Fitting a Minibinder to a Basic Surface on a TetR-Type Protein

A surface rich in arginine and lysine poses a double chemical problem. These side chains end in positive charges that need water or a polar partner, yet their long stems offer nonpolar surface for packing. The site considered here, on an HTH tetR-type domain-containing protein from Pseudomonadota, spreads such residues across helices and loops.

The target sequence is: MPRVSREQADKNRAVIEAASARLFKEHGLNGVSVVDIMATAGLTHGGFYGHFESKDELAAIACAQAFEESVTRWRALTRDGADEQSLIDALAKHYLNPAQRDRPGLSCAAAGFAVDVGREAADKPIRGAYLRGIRSMIDVLMSFSSARRSRKVRQRAIARLSMLIGALTLARAVRDDPLSDEILASAREALHADIA

The starting minibinder, of 86 residues, is: MSEREERDLRFFLSFFRAVVAVAEKEGKEDELREFLREVANAKSLSSKIGLVYDFGSMFQEDPRLALPLEEYKKFDRELEEERRRR

Modelled complex:
């Protein structure tokens, strides 16, 4: 009798987590069912409860994983930067572009989950996962500064994060109009000028 | 060339080749051209690998990329550990 090994079960769980993260970012928390997630993962619907107690549990796990991936991508993009200017320019170039606007399921967790998480009840575990993720992204932005960690460095990082998320979100909302590209370009320019 | 540099170069070449093949299959010629330009202009092997990871993440559903995307996480952890020691 072939039975699911621990290795296969771990792989199945990872596939479900990745599928859910993409689908939740693309369609929103309420636009995705357990059936949809399992179909996308290529697994039977009944296997879900072998891995997770609820969709809420999975949503929090998926959110946390998506933030880890976003932070990893931000670090990957900023390795050659010699100074704060070059680091923020590299990040803005890759974050505020049509590929990120047009593929929410494959893009930043912060923008992808923000509105949906804001609608969740205070006791939902995704609220905590999102908060921890945002803190991690603020920390990455603070690391761009050579200055000692201060309230001003933190305020600037929060403002930059807000601009990145806001511009991407607005650009998605108006993607069928030339204003979409104008928003992306304007935000890139503002981030570039913010240091000067 | 050190043993670590040889390992990283092999990782870069295999990961890069896989991502290019997937991008071509997906018909992403304009994005691929920009990616190739960025890789050519990157100053270090570690940033070239980082660019491959970023671009490859757009295709994370493709099974050919599952292993190299996971392998990158190990590479990233090693670099972060070095940075923290300094």
């Amino acid at each position: 009798m072939p039975r699911v090994s621990r290795e296969q079960a771990d792989k199945n769980r990872a596939v479900i987590e990745a599928a859910s993260a993409r689908l939740f970012k693309e369609h929103g928390l309420n636009g995705v069912s357990v059936v949809d997630i399992m179909a996308t993962a290529g697994l039977t619907h009944g296997g879900f409860y072998g891995h997770f107690e609820s969709k809420d549990e999975l949503a929090a796990i998926a959110c946390a994983q998506a933030f880890e991936e976003s932070v990893t991508r931000w670090r990957a993009l900023t390795r050659d930067g010699a100074d704060e200017q070059s680091l923020i320019d590299a990040l803005a170039k890759h974050y505020l572009n049509p590929a990120q606007r047009d593929r929410p399921g494959l893009s930043c967790a912060a923008a992808g989950f923000a509105v949906d998480v804001g609608r969740e009840a205070a006791d939902k575990p995704i609220r905590g996962a999102y908060l921890r993720g945002i803190r991690s992204m603020i920390d990455v932005l603070m690391s761009f500064s050579s200055a000692r960690r201060s309230r001003k460095v933190r305020q600037r990082a929060i403002a930059r994060l807000s601009m990145l998320i806001g511009a991407l979100t607005l650009a998605r909302a108006v993607r069928d109009d030339p204003l979409s590209d104008e928003i992306l370009a304007s935000a890139r320019e503002a981030l570039h000028a913010d240091i000067a | 060339m050190s043993e670590r540099e040889e390992r990283d170069l092999r990782f870069f070449l295999s990961f890069f080749r896989a991502v290019v093949a997937v991008a071509e299959k997906e018909g992403k010629e304009d994005e691929l051209r920009e990616f190739l330009r960025e890789v050519a202009n990157a100053k270090s092997l570690s940033s070239k690998i980082g660019l491959v990871y970023d671009f490859g993440s757009m295709f994370q559903e493709d099974p050919r990329l599952a292993l190299p995307l996971e392998e990158y996480k190990k590479f990233d952890r090693e670099l972060e550990e070095e940075r923290r020691r300094r």

All structures and effects on binding are computed rather than measured. Each candidate is made from, and compared with, the best design so far, called the parent.

The first candidate has glycine in place of Asp30, which has no stable target contact, and glutamate in place of Ser46, which grazes target Arg79. Predicted affinity moves sharply downward, and no reliable complex emerges. Glycine may destabilize the binder's second helix, but the two effects cannot be separated.

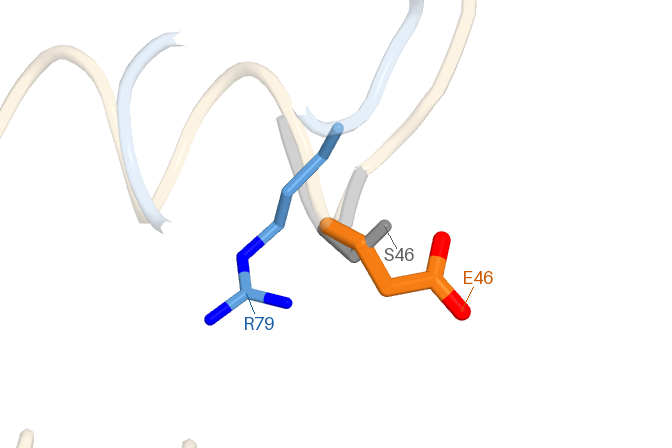
Glutamate in place of Ser46 is laid onto the parent's pose near target Arg79, with the old side chain gray, the new one orange and the target blue. The close-ups each come from a single predicted structure, whose polar contacts are dashed; only those that persist from model to model count as bonds in the text.

Next come arginine in place of Lys73, which brushes target Glu69, and glutamate in place of Asp76, which forms salt bridges with target Arg75 and Arg79. This sequence is predicted to bind far more loosely, with no dependable placement. Both edits conserve charge, suggesting that side-chain length or shape matters in the binder's fourth helix.

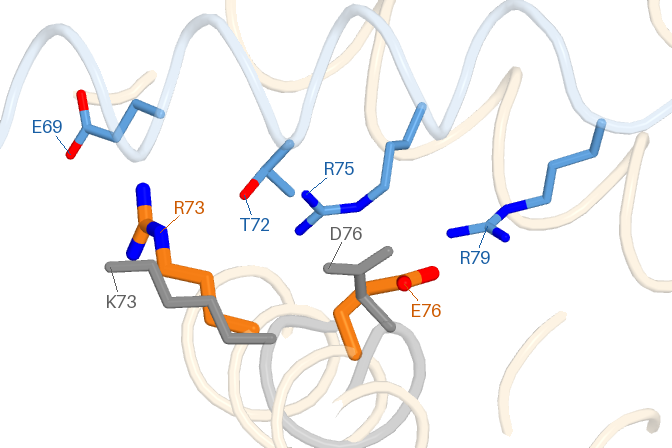
Glutamate in place of Asp76 and arginine in place of Lys73 are overlaid on the parent's pose beside target Glu69, Arg75 and Arg79.

Another candidate carries aspartate in place of Tyr53, which rests against target Thr72 and Arg73, and glutamine in place of Leu79, which lies against target Arg79. The computed outcome is a steep decline, leaving the arrangement uncertain. Both edits remove nonpolar surface, which a complementary charge apparently cannot replace.

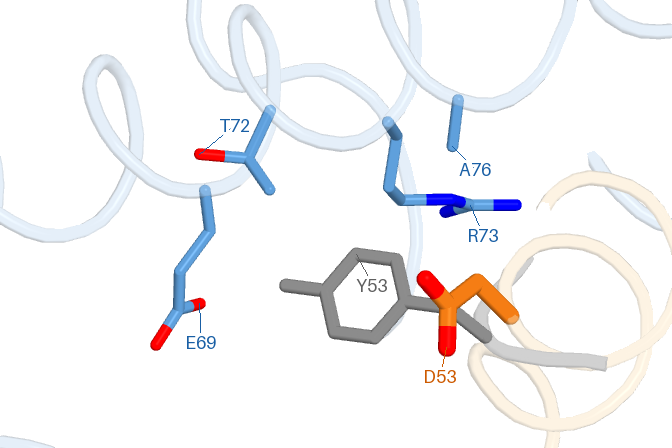
Aspartate in place of Tyr53 is set on the parent's pose near target Thr72 and Arg73.

Tyrosine in place of Asp54 alters a third-helix residue that pairs with target Arg73 and touches Leu77. Predicted affinity moves strongly upward, and this candidate becomes the parent. The ring packs against target Arg73, Leu77 and His94 and hydrogen-bonds to the His94 backbone, while binder Ser47 loses its packing against target Asp80. The broader packing probably outweighs the lost salt bridge.

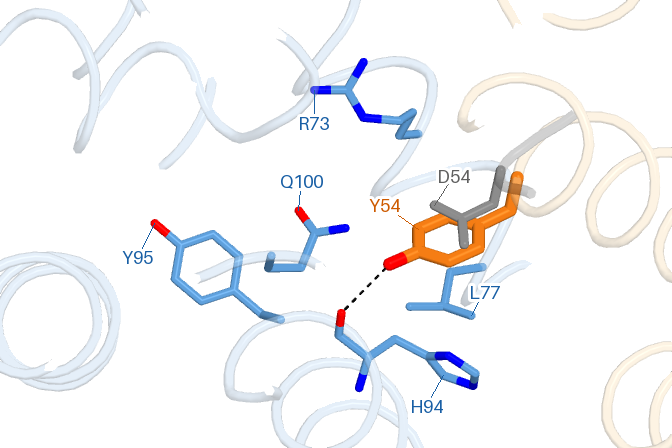
Tyrosine in place of Asp54 appears among target Arg73, Leu77, His94 and Gln100.

Tyrosine in place of Glu61 changes a loop residue salt-bridged to target Arg22. The sequence is expected to bind much more loosely and finds no convincing orientation. Loss of the charge pair is a likely cause.

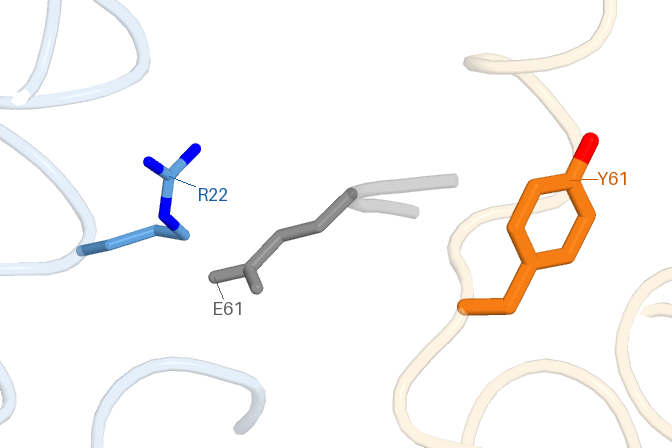
Tyrosine in place of Glu61 is superimposed on the parent's pose beside target Arg22.

Valine in place of Gly50, which lightly touches target Ala76, accompanies aspartate in place of Tyr54, the ring against target Arg73, Leu77 and His94. The modelled result is a large decline, without a trustworthy complex. Reversing the earlier gain could explain much of this, so any crowding by valine remains unproven.

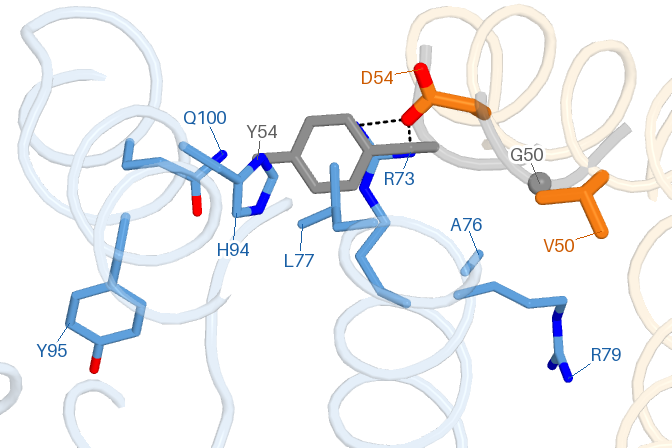
Aspartate in place of Tyr54 and valine in place of Gly50 are shown with target Arg73, Ala76, Leu77 and His94.

The next edits are arginine in place of Glu34, the salt-bridge partner of target Lys93, and isoleucine in place of Lys43, a loop residue skimming target Asp80. Computed affinity falls steeply, and the binder's position is unresolved. Repulsion between the new arginine and target Lys93 is plausible, though isoleucine may contribute.

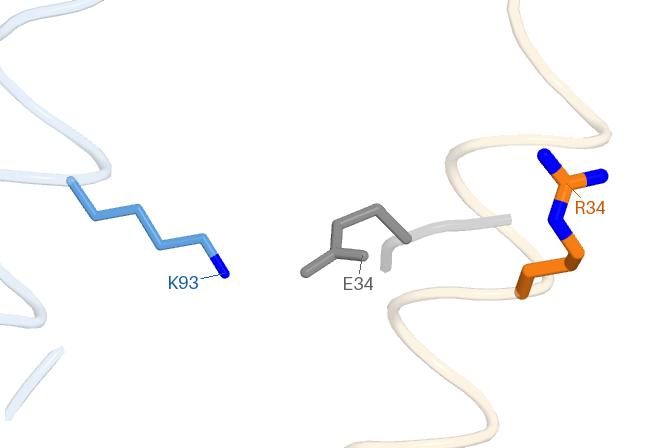
Arginine in place of Glu34 is laid onto the parent's pose near target Lys93.

Lysine in place of Met58 changes a third-helix residue in marginal contact with target Arg103 and Leu106. This sequence is predicted to bind far less tightly, with no reliable geometry. A positive charge so near target Arg103 is probably unfavorable.

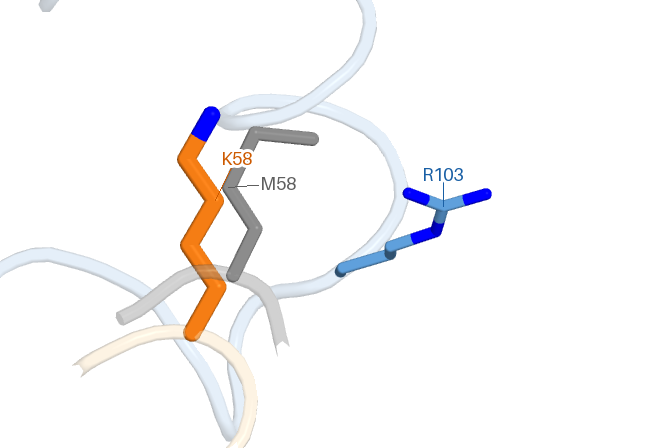
Lysine in place of Met58 appears with target Arg103.

Tryptophan in place of Tyr72 replaces a fourth-helix ring that lies against target Thr72 and hydrogen-bonds to Arg79. The predicted outcome is a large decline, and no credible complex forms. The indole may be too bulky, and it lacks tyrosine's hydroxyl.

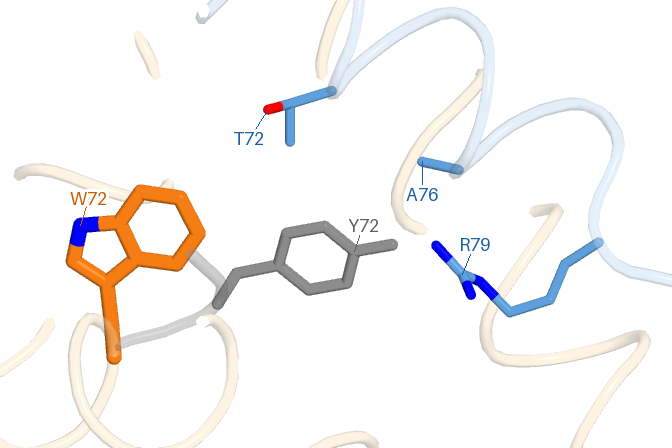
Tryptophan in place of Tyr72 is overlaid on the parent's pose with target Thr72, Ala76 and Arg79.

Phenylalanine in place of Tyr54 removes the hydroxyl that bonds to the backbone of target His94. Modelled affinity hardly moves, and the parent keeps tyrosine. Phenylalanine still packs against target Arg73, Leu77 and His94, implying that the ring supplies most of this position's benefit.

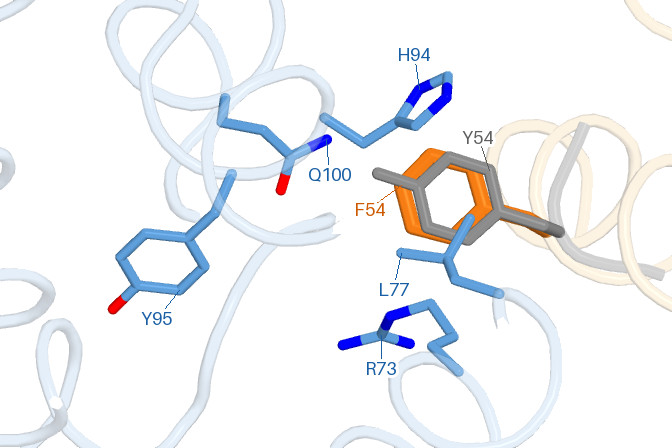
Phenylalanine in place of Tyr54 is shown among target Arg73, Leu77 and His94.

Another candidate combines phenylalanine in place of Leu51, which grazes target Ala76 and Leu77, with glutamine in place of Met58, which brushes target Arg103 and Leu106. It is predicted to bind more tightly and becomes the parent. Phe51 packs against target Leu77, Gln58 hydrogen-bonds to target Arg103, and binder Lys43 and Ser47 regain packing against target Asp80. A larger nonpolar group and a neutral hydrogen-bond acceptor both seem suited to their neighbors, but neither can be credited alone.

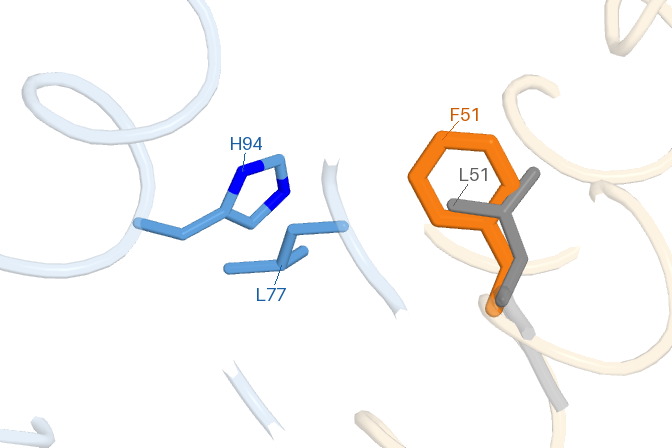
Phenylalanine in place of Leu51 appears with target Leu77 and His94.

Glutamine in place of Tyr53, the ring against target Thr72 and Arg73, comes with arginine in place of Glu61, the partner of target Arg22. The computed outcome is a severe decline, with no dependable placement. Lost packing, charge repulsion or both could be responsible.

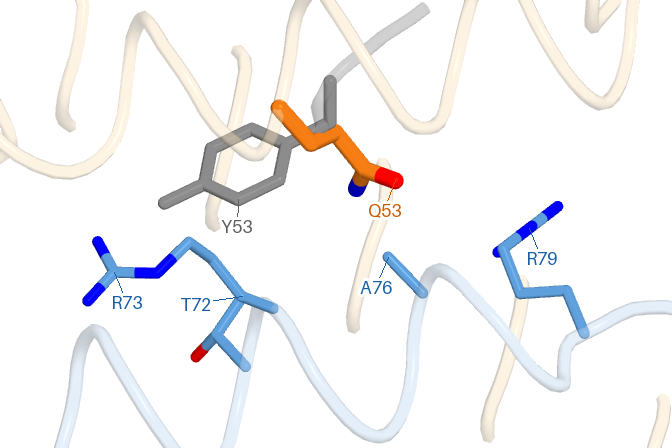
Glutamine in place of Tyr53 is shown near target Thr72, Arg73 and Ala76.

Glutamine in place of Arg37 removes a second-helix charge that has no persistent target contact in the parent. Predicted affinity stays about level, and the edit is not kept. Glutamine also makes no lasting contact, so this position seems peripheral.

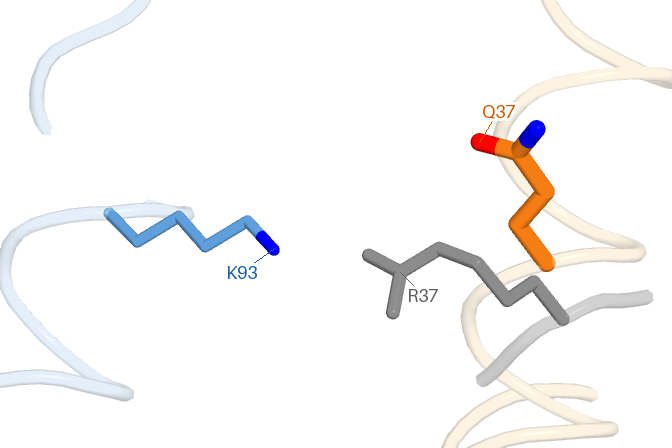
Glutamine in place of Arg37 appears with target Lys93.

Methionine in place of Ala23, a first-helix residue without a regular target partner, accompanies phenylalanine in place of Tyr72, which contacts target Thr72 and Arg79. The sequence is expected to bind more loosely. Methionine gains no stable contact, while phenylalanine still rests on target Thr72 but cannot hydrogen-bond to Arg79. The missing hydroxyl would fit the tryptophan result too, although an effect of methionine is not excluded.

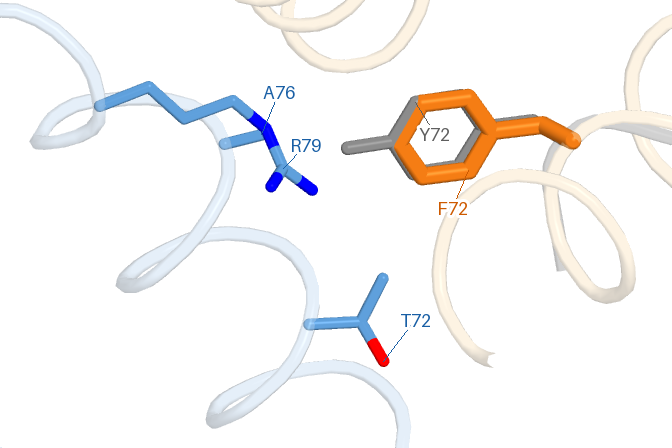
Phenylalanine in place of Tyr72 is shown with target Thr72, Ala76 and Arg79.

Alanine in place of Leu79 shortens a fourth-helix side chain lying against target Arg79. The modelled outcome is essentially no change, and the parent stands. Alanine scarcely reaches the arginine, and binder Lys43 loses its packing against target Asp80. Binder Phe75 now packs against target Arg79, which may compensate.

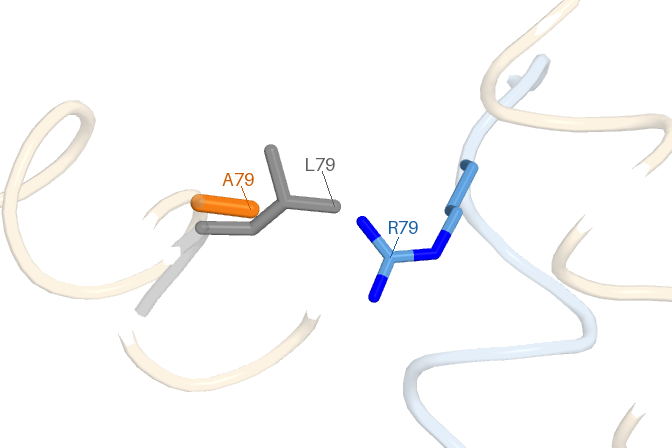
Alanine in place of Leu79 appears beside target Arg79.

The best design overall carries phenylalanine in place of Leu51, tyrosine in place of Asp54 and glutamine in place of Met58, all in the third helix. Its interface is modelled with confidence, and its predicted binding is far better than that of the start.

Its sequence is: MSEREERDLRFFLSFFRAVVAVAEKEGKEDELREFLREVANAKSLSSKIGFVYYFGSQFQEDPRLALPLEEYKKFDRELEEERRRR

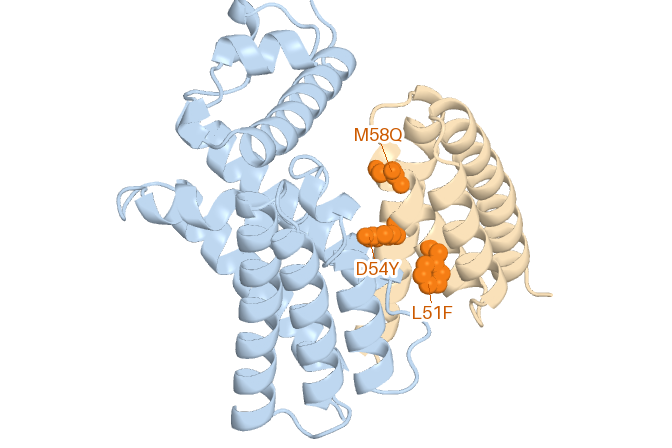
The final complex shows the target in pale blue and the binder in pale orange, with side chains that differ from the start as orange spheres.

The predictions favor a binder with aromatic packing surrounded by acidic and neutral polar groups. The clearest preference is a ring at binder position 54, either tyrosine or phenylalanine, against target Arg73, Leu77 and His94. Binder Phe51 and Gln58 are favored as a pair, facing target Leu77 and Arg103. Glutamate is preferred at binder position 61, opposite target Arg22, and tyrosine at 72, within hydrogen-bonding reach of target Arg79.

Paired edits give less direct support for keeping binder Tyr53 against target Thr72 and Arg73, binder Glu34 beside target Lys93, and binder Asp76 by target Arg75 and Arg79. Binder positions 37 and 79 appear more tolerant. The predictions argue against placing positive charge beside the target's basic residues, trading interface rings for small polar groups, and assuming that a similar side chain will preserve a polar contact.